# Shaping a nanobody against a polymerase beta nucleotidyltransferase domain

The surface this nanobody comes to cover combines helices, strands and nearby loops, and mixes aromatic, aliphatic and charged side chains. It belongs to a polymerase beta nucleotidyltransferase domain-containing protein from an unclassified member of the Parcubacteria group.

Target sequence: MLNLNKVKPKIEEMAKKYNLNFMVVFGSRISGLVHKKSDVDLAYSAKRPLDYQKEYELICELRRVLNLEPKVEIELVNLDNAPPLLSKEVAFKGKLLAEITPRSFVYFQLYAFKLFVEAKPLFALRDKFIAQNL

Starting nanobody (VHH, 121 residues): QVQLQESGGGVVGPGGSLRLACAFSGRTDSILRSAWFRQTPGEERDFVAAIEWKDDGASYGDFVEGRFTITRDNAKNTVNLQMNFLKPEDTADYYCAAKAKHRPSTNYHYWGQGTQVTVSS

A model of the two together, with the target as the first chain:
Amino acid sequence: MLNLNKVKPKIEEMAKKYNLNFMVVFGSRISGLVHKKSDVDLAYSAKRPLDYQKEYELICELRRVLNLEPKVEIELVNLDNAPPLLSKEVAFKGKLLAEITPRSFVYFQLYAFKLFVEAKPLFALRDKFIAQNL
Amino acid sequence: QVQLQESGGGVVGPGGSLRLACAFSGRTDSILRSAWFRQTPGEERDFVAAIEWKDDGASYGDFVEGRFTITRDNAKNTVNLQMNFLKPEDTADYYCAAKAKHRPSTNYHYWGQGTQVTVSS
Repeated sequence: MLNLNKVKPKIEEMAKKYNLNFMVVFGSRISGLVHKKSDVDLAYSAKRPLDYQKEYELICELRRVLNLEPKVEIELVNLDNAPPLLSKEVAFKGKLLAEITPRSFVYFQLYAFKLFVEAKPLFALRDKFIAQNL
Repeated sequence: QVQLQESGGGVVGPGGSLRLACAFSGRTDSILRSAWFRQTPGEERDFVAAIEWKDDGASYGDFVEGRFTITRDNAKNTVNLQMNFLKPEDTADYYCAAKAKHRPSTNYHYWGQGTQVTVSS
């Protein structure tokens, strides 16, 4: 069983080491308890892009901190490149694990909301077109 | 689904050269980036080199020190690692890996089985 309160201090240390703004858990893991055999969805924002070695090292350190079994995969999302729908999911359904840059998560939530609002006219137009062709 | 198969590993003396190849099959149009990693027993995998499939941009781990070159042959669906001036500390299992376009994760989603490189002293 993963206890988020026990791991938060270690995740904060990692977030500082990797120059992250924040880290969030999302998806089915919102309850704060995660089975060691279930995949884990995590997301981050970084002050600077991580090089490929640092990306891999971050995943490995997260596995150790979370004490995951070898078969459990971490799905680690870089929010700087995430599509709008995924950004919305993380922003509004995710749970903050660490925040290094003050207020960075709320600014991300505002940005994700803006992206969603800007996409709504396109979704409405698509839905209108579909309805007209029924 | 993408399948990866490494080849070209073997035994070489110090200062020697080897050329590793990673053959890709399946839905290779879904690949964003491919990479080489290496691992010695009891240690974590080390990043060796990566190549972006969009523009063939290459990146290398610090220990490479200009000795290795990663290239991609689009016609053959292979990614190659030319390894020159090999040292005993380059002895490891070498794995190729690939990251998919349509998954937002930073993970490498496809892995080969590995090929052994041994640099005998």

All structures and binding outcomes here are computed predictions, with no assay behind them. Residues are numbered sequentially along each chain, not by an antibody scheme. Every mutation is made in the binder, on the best design so far.

## 1. Thr106→Tyr

Thr106 lies in CDR3, the third binding loop. It has no assignable partners, because the starting design is not placed reliably on the target. With tyrosine, the mutant is predicted to bind more weakly than the start. Its placement is also uncertain, so contacts offer no explanation. Thr106 stays.

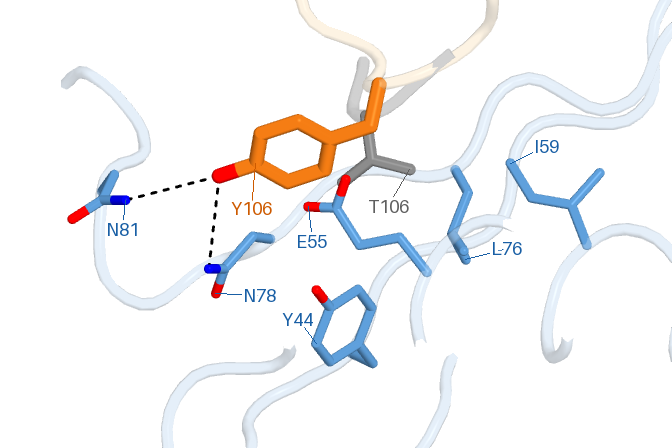
Thr106→Tyr, with the old side chain in gray, the new in orange, and target residues including Glu55, Ile59 and Leu76 in blue. These views use one predicted model apiece and draw its polar contacts as dashes; the text goes by what most predictions agree on, which may be fewer bonds.

## 2. Asn107→Glu

The next CDR3 residue, Asn107, likewise has no defined partners. The predicted interface with glutamate is likely worse than that of the start. The binder still finds no settled position, leaving the cause unknown, and Asn107 stays.

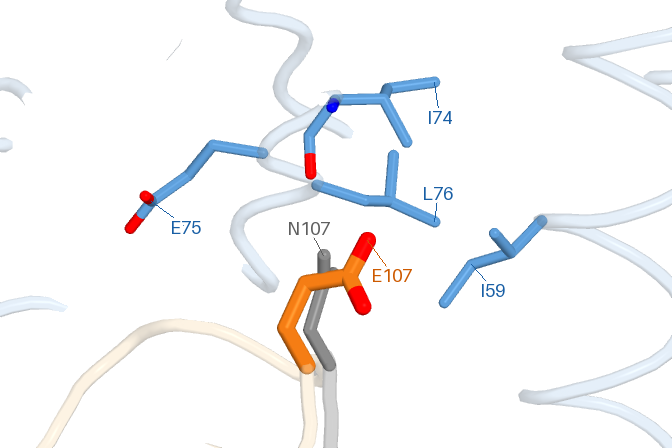
Asn107→Glu, with target Ile59, Ile74, Glu75 and Leu76.

## 3. Pro104→Leu

Pro104, also in CDR3, has no known contacts either. Leucine makes for a better predicted binder and is carried forward. The nanobody now docks in a defined way, with Leu104 against target Pro83 and Leu86. Reaching this hydrophobic patch may help settle an otherwise poorly anchored loop.

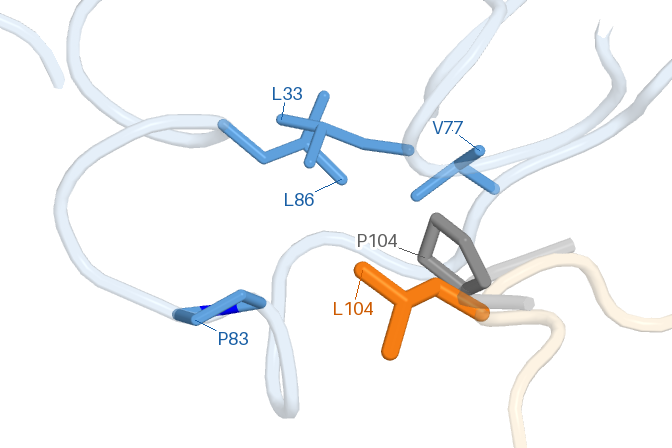
Pro104→Leu, with target Leu33, Val77, Pro83 and Leu86.

## 4. His109→Lys

His109 in CDR3 only grazes target Glu75. The computed effect of lysine on binding is unfavorable, and the defined docking disappears. So faint a contact does not explain the loss, but a nearby acid is evidently no guarantee that a positive charge helps. His109 stays.

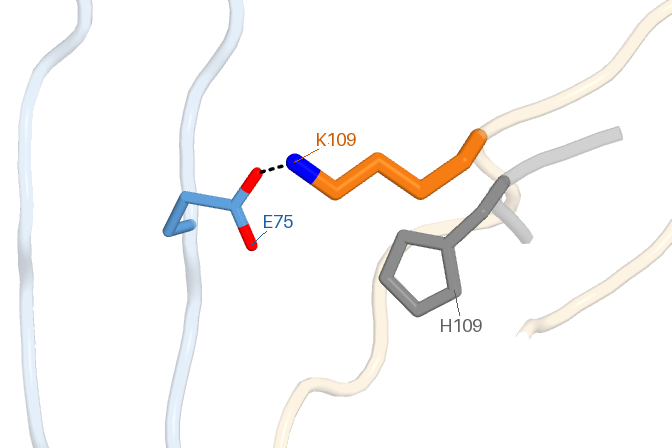
His109→Lys, with target Glu75.

## 5. Lys99→Arg

Lys99 in CDR3 has no lasting contact with the target. The arginine mutant is predicted to bind far more weakly than the best design so far, and cannot be placed reliably. Since the charge is unchanged, the bulkier guanidinium group may disturb the loop's own shape. Lys99 stays.

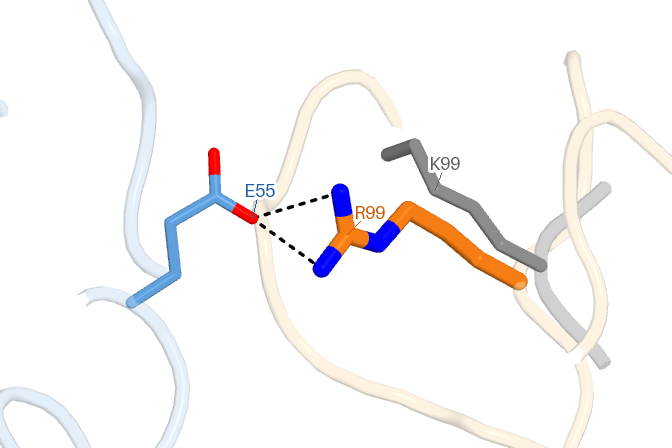
Lys99→Arg, with target Glu55.

## 6. Glu52→Gly and Arg103→Ala

Binder Glu52, in CDR2, hydrogen-bonds to target Tyr52, while Arg103 in CDR3 brushes target Glu75. The double mutant's predicted interface is about as good as that of the best design so far, and neither mutation is kept.

Gly52 scarcely reaches the tyrosine, and Ala103 has no steady partner. Hydrogen bonds from binder Arg33 to target Tyr52 and from binder Asn107 to the target Leu76 backbone disappear. At target Tyr56, binder Phe47 gains packing and binder Arg45 trades packing for a backbone hydrogen bond. Gains and losses may cancel.

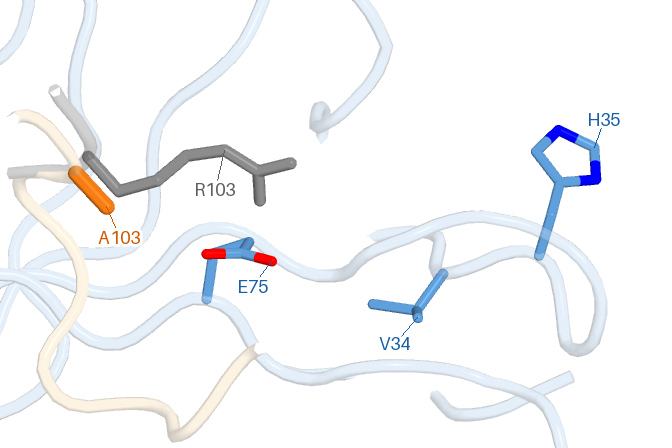
Arg103→Ala, with target Val34, His35 and Glu75.

## 7. Arg103→Lys and Tyr108→Phe

In CDR3, Arg103 lightly touches target Glu75, and Tyr108 lightly touches target Tyr52. Together the mutations make for an essentially unchanged predicted binder and are not kept. Lys103 has no steady partner. Phe108 rests on target Tyr52 as binder Ser59 leaves it, and binder Thr106 meets target Asn78. Packing seems mostly to be redistributed.

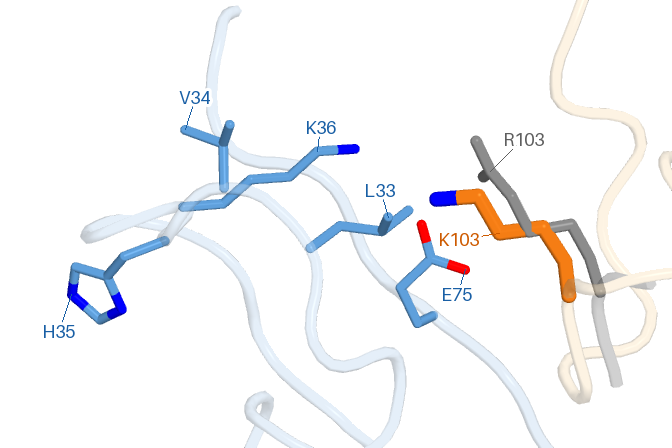
Arg103→Lys, with target residues including His35, Lys36 and Glu75.

## 8. Ala50→Gly

Ala50 in CDR2 sits against target Tyr52. The computed effect of glycine is strongly unfavorable, and the binder loses its defined position. Removing the methyl group probably takes support from the tyrosine ring, and may also loosen the binder's backbone. Ala50 stays.

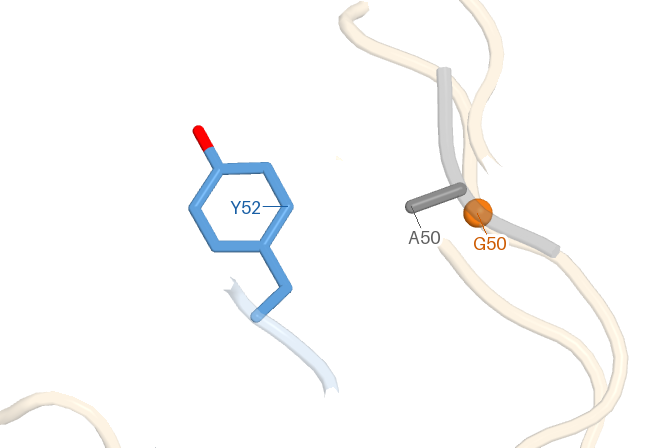
Ala50→Gly, with target Tyr52.

## 9. Glu52→Pro

Binder Glu52, hydrogen-bonded to target Tyr52, now changes alone. This mutant is predicted to bind more strongly than the best design so far and replaces it.

Pro52 lies against the tyrosine, while binder Arg33 loses its hydrogen bond there. Binder Arg45 and Trp111 stop packing against target Tyr56, though Arg45 gains a backbone hydrogen bond to it. Proline rings pair well with aromatic faces, which may outweigh the losses in this setting.

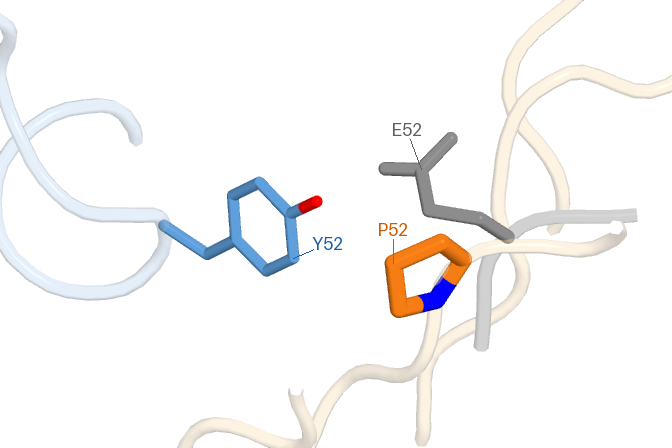
Glu52→Pro, with target Tyr52.

## 10. Thr106→Ile

Thr106 rests against target Glu55 and hydrogen-bonds to the target Leu76 backbone through both its own backbone and its hydroxyl. The predicted interface with isoleucine is likely better, and the mutation is carried forward.

Ile106 keeps the backbone pairing and nestles among target Glu55, Ile59 and Leu76. This largely nonpolar site between helix and strand seems to reward hydrocarbon more than a hydroxyl. Tyrosine, tried earlier, may have been too large.

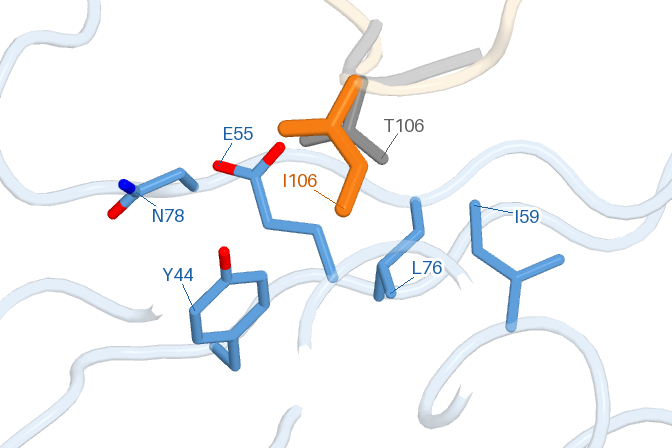
Thr106→Ile, with target residues including Glu55, Ile59 and Leu76.

## 11. Ser59→Ala

Binder Ser59, in CDR2, leans on target Tyr52. Alanine makes for much the same predicted binder. It preserves the contact, suggesting that the serine hydroxyl adds little. Ser59 stays.

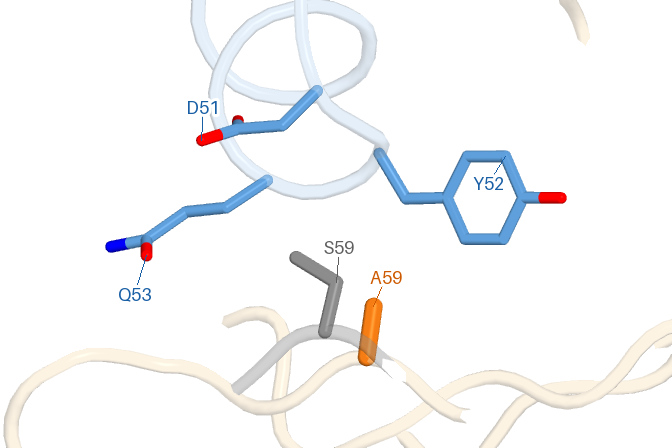
Ser59→Ala, with target Asp51, Tyr52 and Gln53.

## 12. Ile106→Val

Ile106 contacts target Glu55, Ile59 and Leu76. The computed effect of shortening it to valine is roughly neutral. Val106 no longer reaches target Ile59 but keeps the other packing and the backbone pairing, so the extra reach appears dispensable. Ile106 stays.

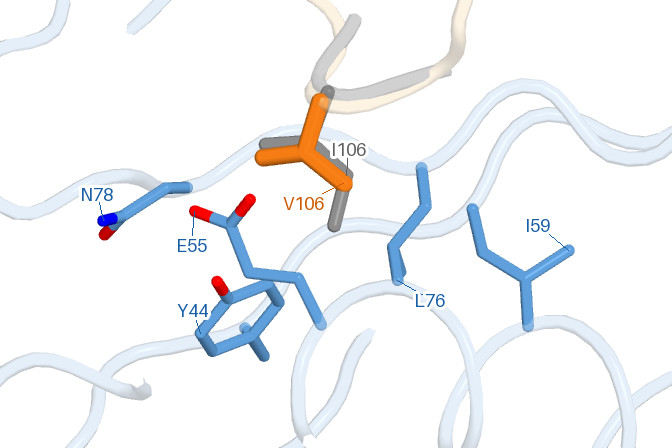
Ile106→Val, with target residues including Glu55, Ile59 and Leu76.

## 13. Pro52→Glu and Asp56→Gly

In CDR2, Pro52 lies against target Tyr52, while Asp56 has no steady target partner. This mutant is predicted to bind more strongly than the best design so far, and both mutations are carried forward.

The restored Glu52 both hydrogen-bonds to the tyrosine and presses against it, whereas Gly56 makes no lasting contact. Binder Arg33 exchanges a salt bridge with target Glu55 for a hydrogen bond to target Tyr52. Binder Asp62 gains a hydrogen bond to target Gln53, and binder Arg45 returns from backbone bonding to packing at target Tyr56. Glycine might let the loop settle differently, which could explain why glutamate trailed proline earlier, but neither mutation can be credited alone.

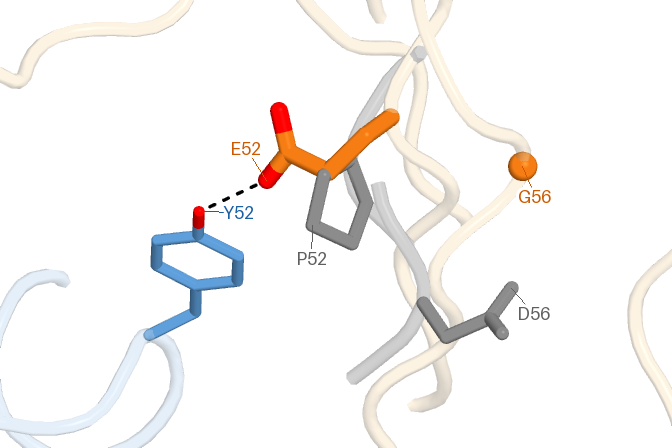
Pro52→Glu and Asp56→Gly, with target Tyr52.

## 14. Leu104→Pro

Leu104 touches target Leu33, Pro83 and Leu86, and shares a backbone hydrogen bond with that Leu33. With proline restored, the predicted interface is likely about equal to that of the best design so far.

Pro104 retains only target Leu86, and binder Arg103 loses its packing against target His35. Leucine mattered earlier, so the rest of the interface may now hold the loop without it. Leu104 stays.

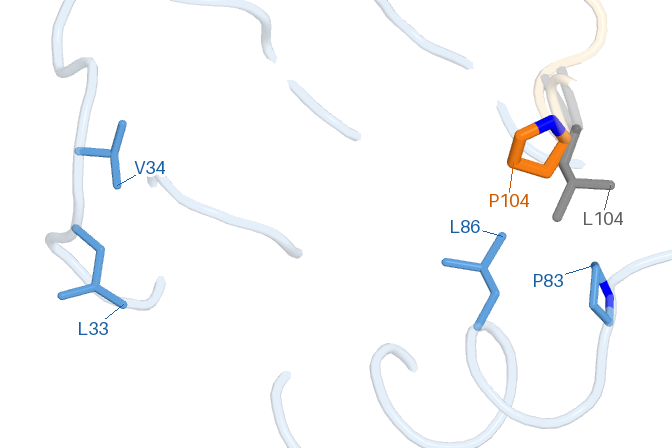
Leu104→Pro, with target Leu33, Val34, Pro83 and Leu86.

## 15. Ala50→Val

Ala50 offers its methyl group to target Tyr52. Valine makes for a practically unchanged predicted binder. It still meets the tyrosine, but binder Glu52 and Ser59 stop packing there, and binder Asp62 loses a hydrogen bond to target Gln53. The added bulk may simply substitute for its neighbors' contacts. Ala50 stays.

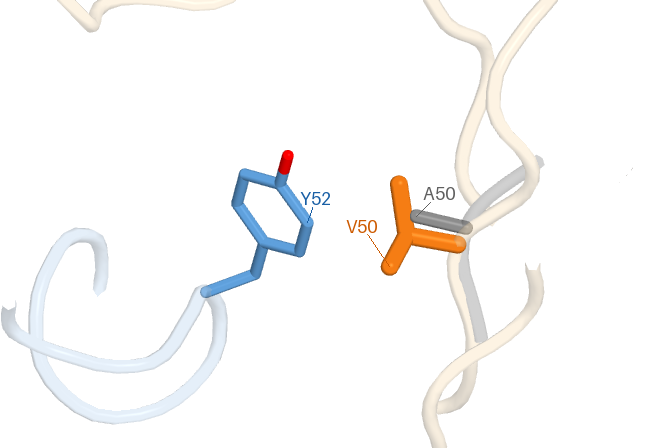
Ala50→Val, with target Tyr52.

## 16. Ile106→Thr

Ile106 sits among target Glu55, Ile59 and Leu76. The computed effect of returning to threonine is strongly unfavorable, so Ile106 stays.

Thr106 keeps the backbone pairing and regains its hydroxyl bond, but loses packing against target Ile59 and Leu76. Binder Asp62 loses a hydrogen bond to target Gln53, and binder Arg103 and Asn107 lose packing against target His35 and Glu75, respectively. Binder Arg33 recovers its salt bridge to target Glu55. Because the similarly shaped valine was tolerated, albeit in an earlier design, polarity is a likelier cause than size.

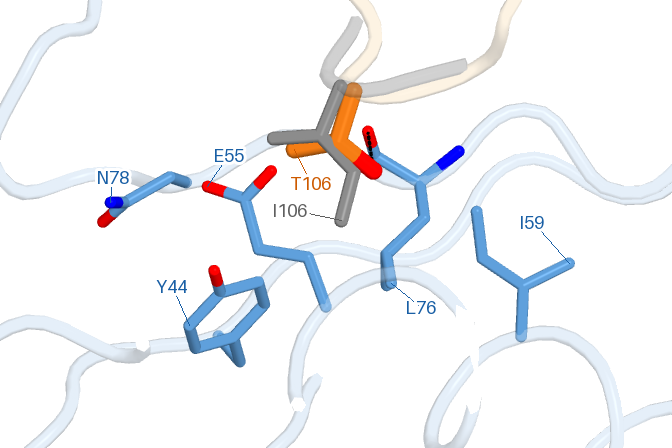
Ile106→Thr, with target residues including Glu55, Ile59 and Leu76.

## What this target wants from a binder

The best design overall is mutant 13, which differs from the start by Asp56→Gly, Pro104→Leu and Thr106→Ile. It is predicted to bind far better than the start, with a confidently modelled interface.

Final sequence: QVQLQESGGGVVGPGGSLRLACAFSGRTDSILRSAWFRQTPGEERDFVAAIEWKDGGASYGDFVEGRFTITRDNAKNTVNLQMNFLKPEDTADYYCAAKAKHRLSINYHYWGQGTQVTVSS

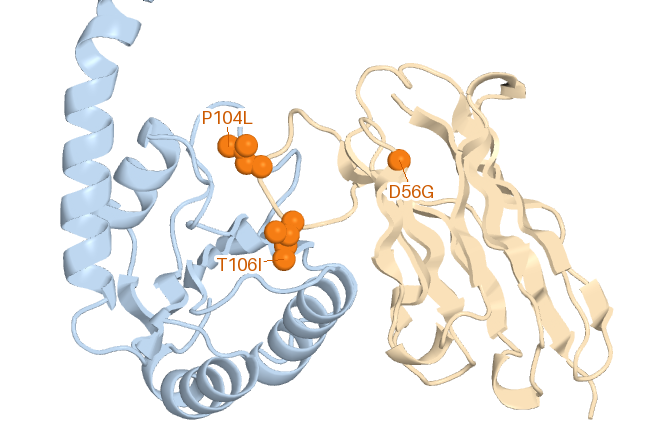
The final complex, with the target in pale blue, the binder in pale orange, and side chains that differ from the start as orange spheres.

The predictions favor a CDR3 that runs along the target strand from Ile74 to Leu76, held by hydrogen bonds from binder Ser105, Asn107 and the backbone of residue 106. That residue does best with a branched, nonpolar side chain, either isoleucine or valine. Leucine at binder position 104 covers target Leu33, Pro83 and Leu86, though proline serves about as well in the final design.

They also favor surrounding target Tyr52 with binder Arg33, Phe47, Ala50, Glu52 and Ser59. Position 50 needs a small nonpolar side chain, position 59 accepts serine or alanine, and Glu52 fares best in the design carrying Gly56. The framework completes the modelled interface: binder Phe37, Arg45 and Trp111 flank target Tyr56, binder Asp62 bonds to target Gln53, and binder Glu44 forms a salt bridge with target Arg64.

In the binder, the predictions most strongly disfavor glycine at 50, arginine at 99 and threonine at 106. They also disfavor lysine at 109 and, in the starting design at least, tyrosine at 106 and glutamate at 107.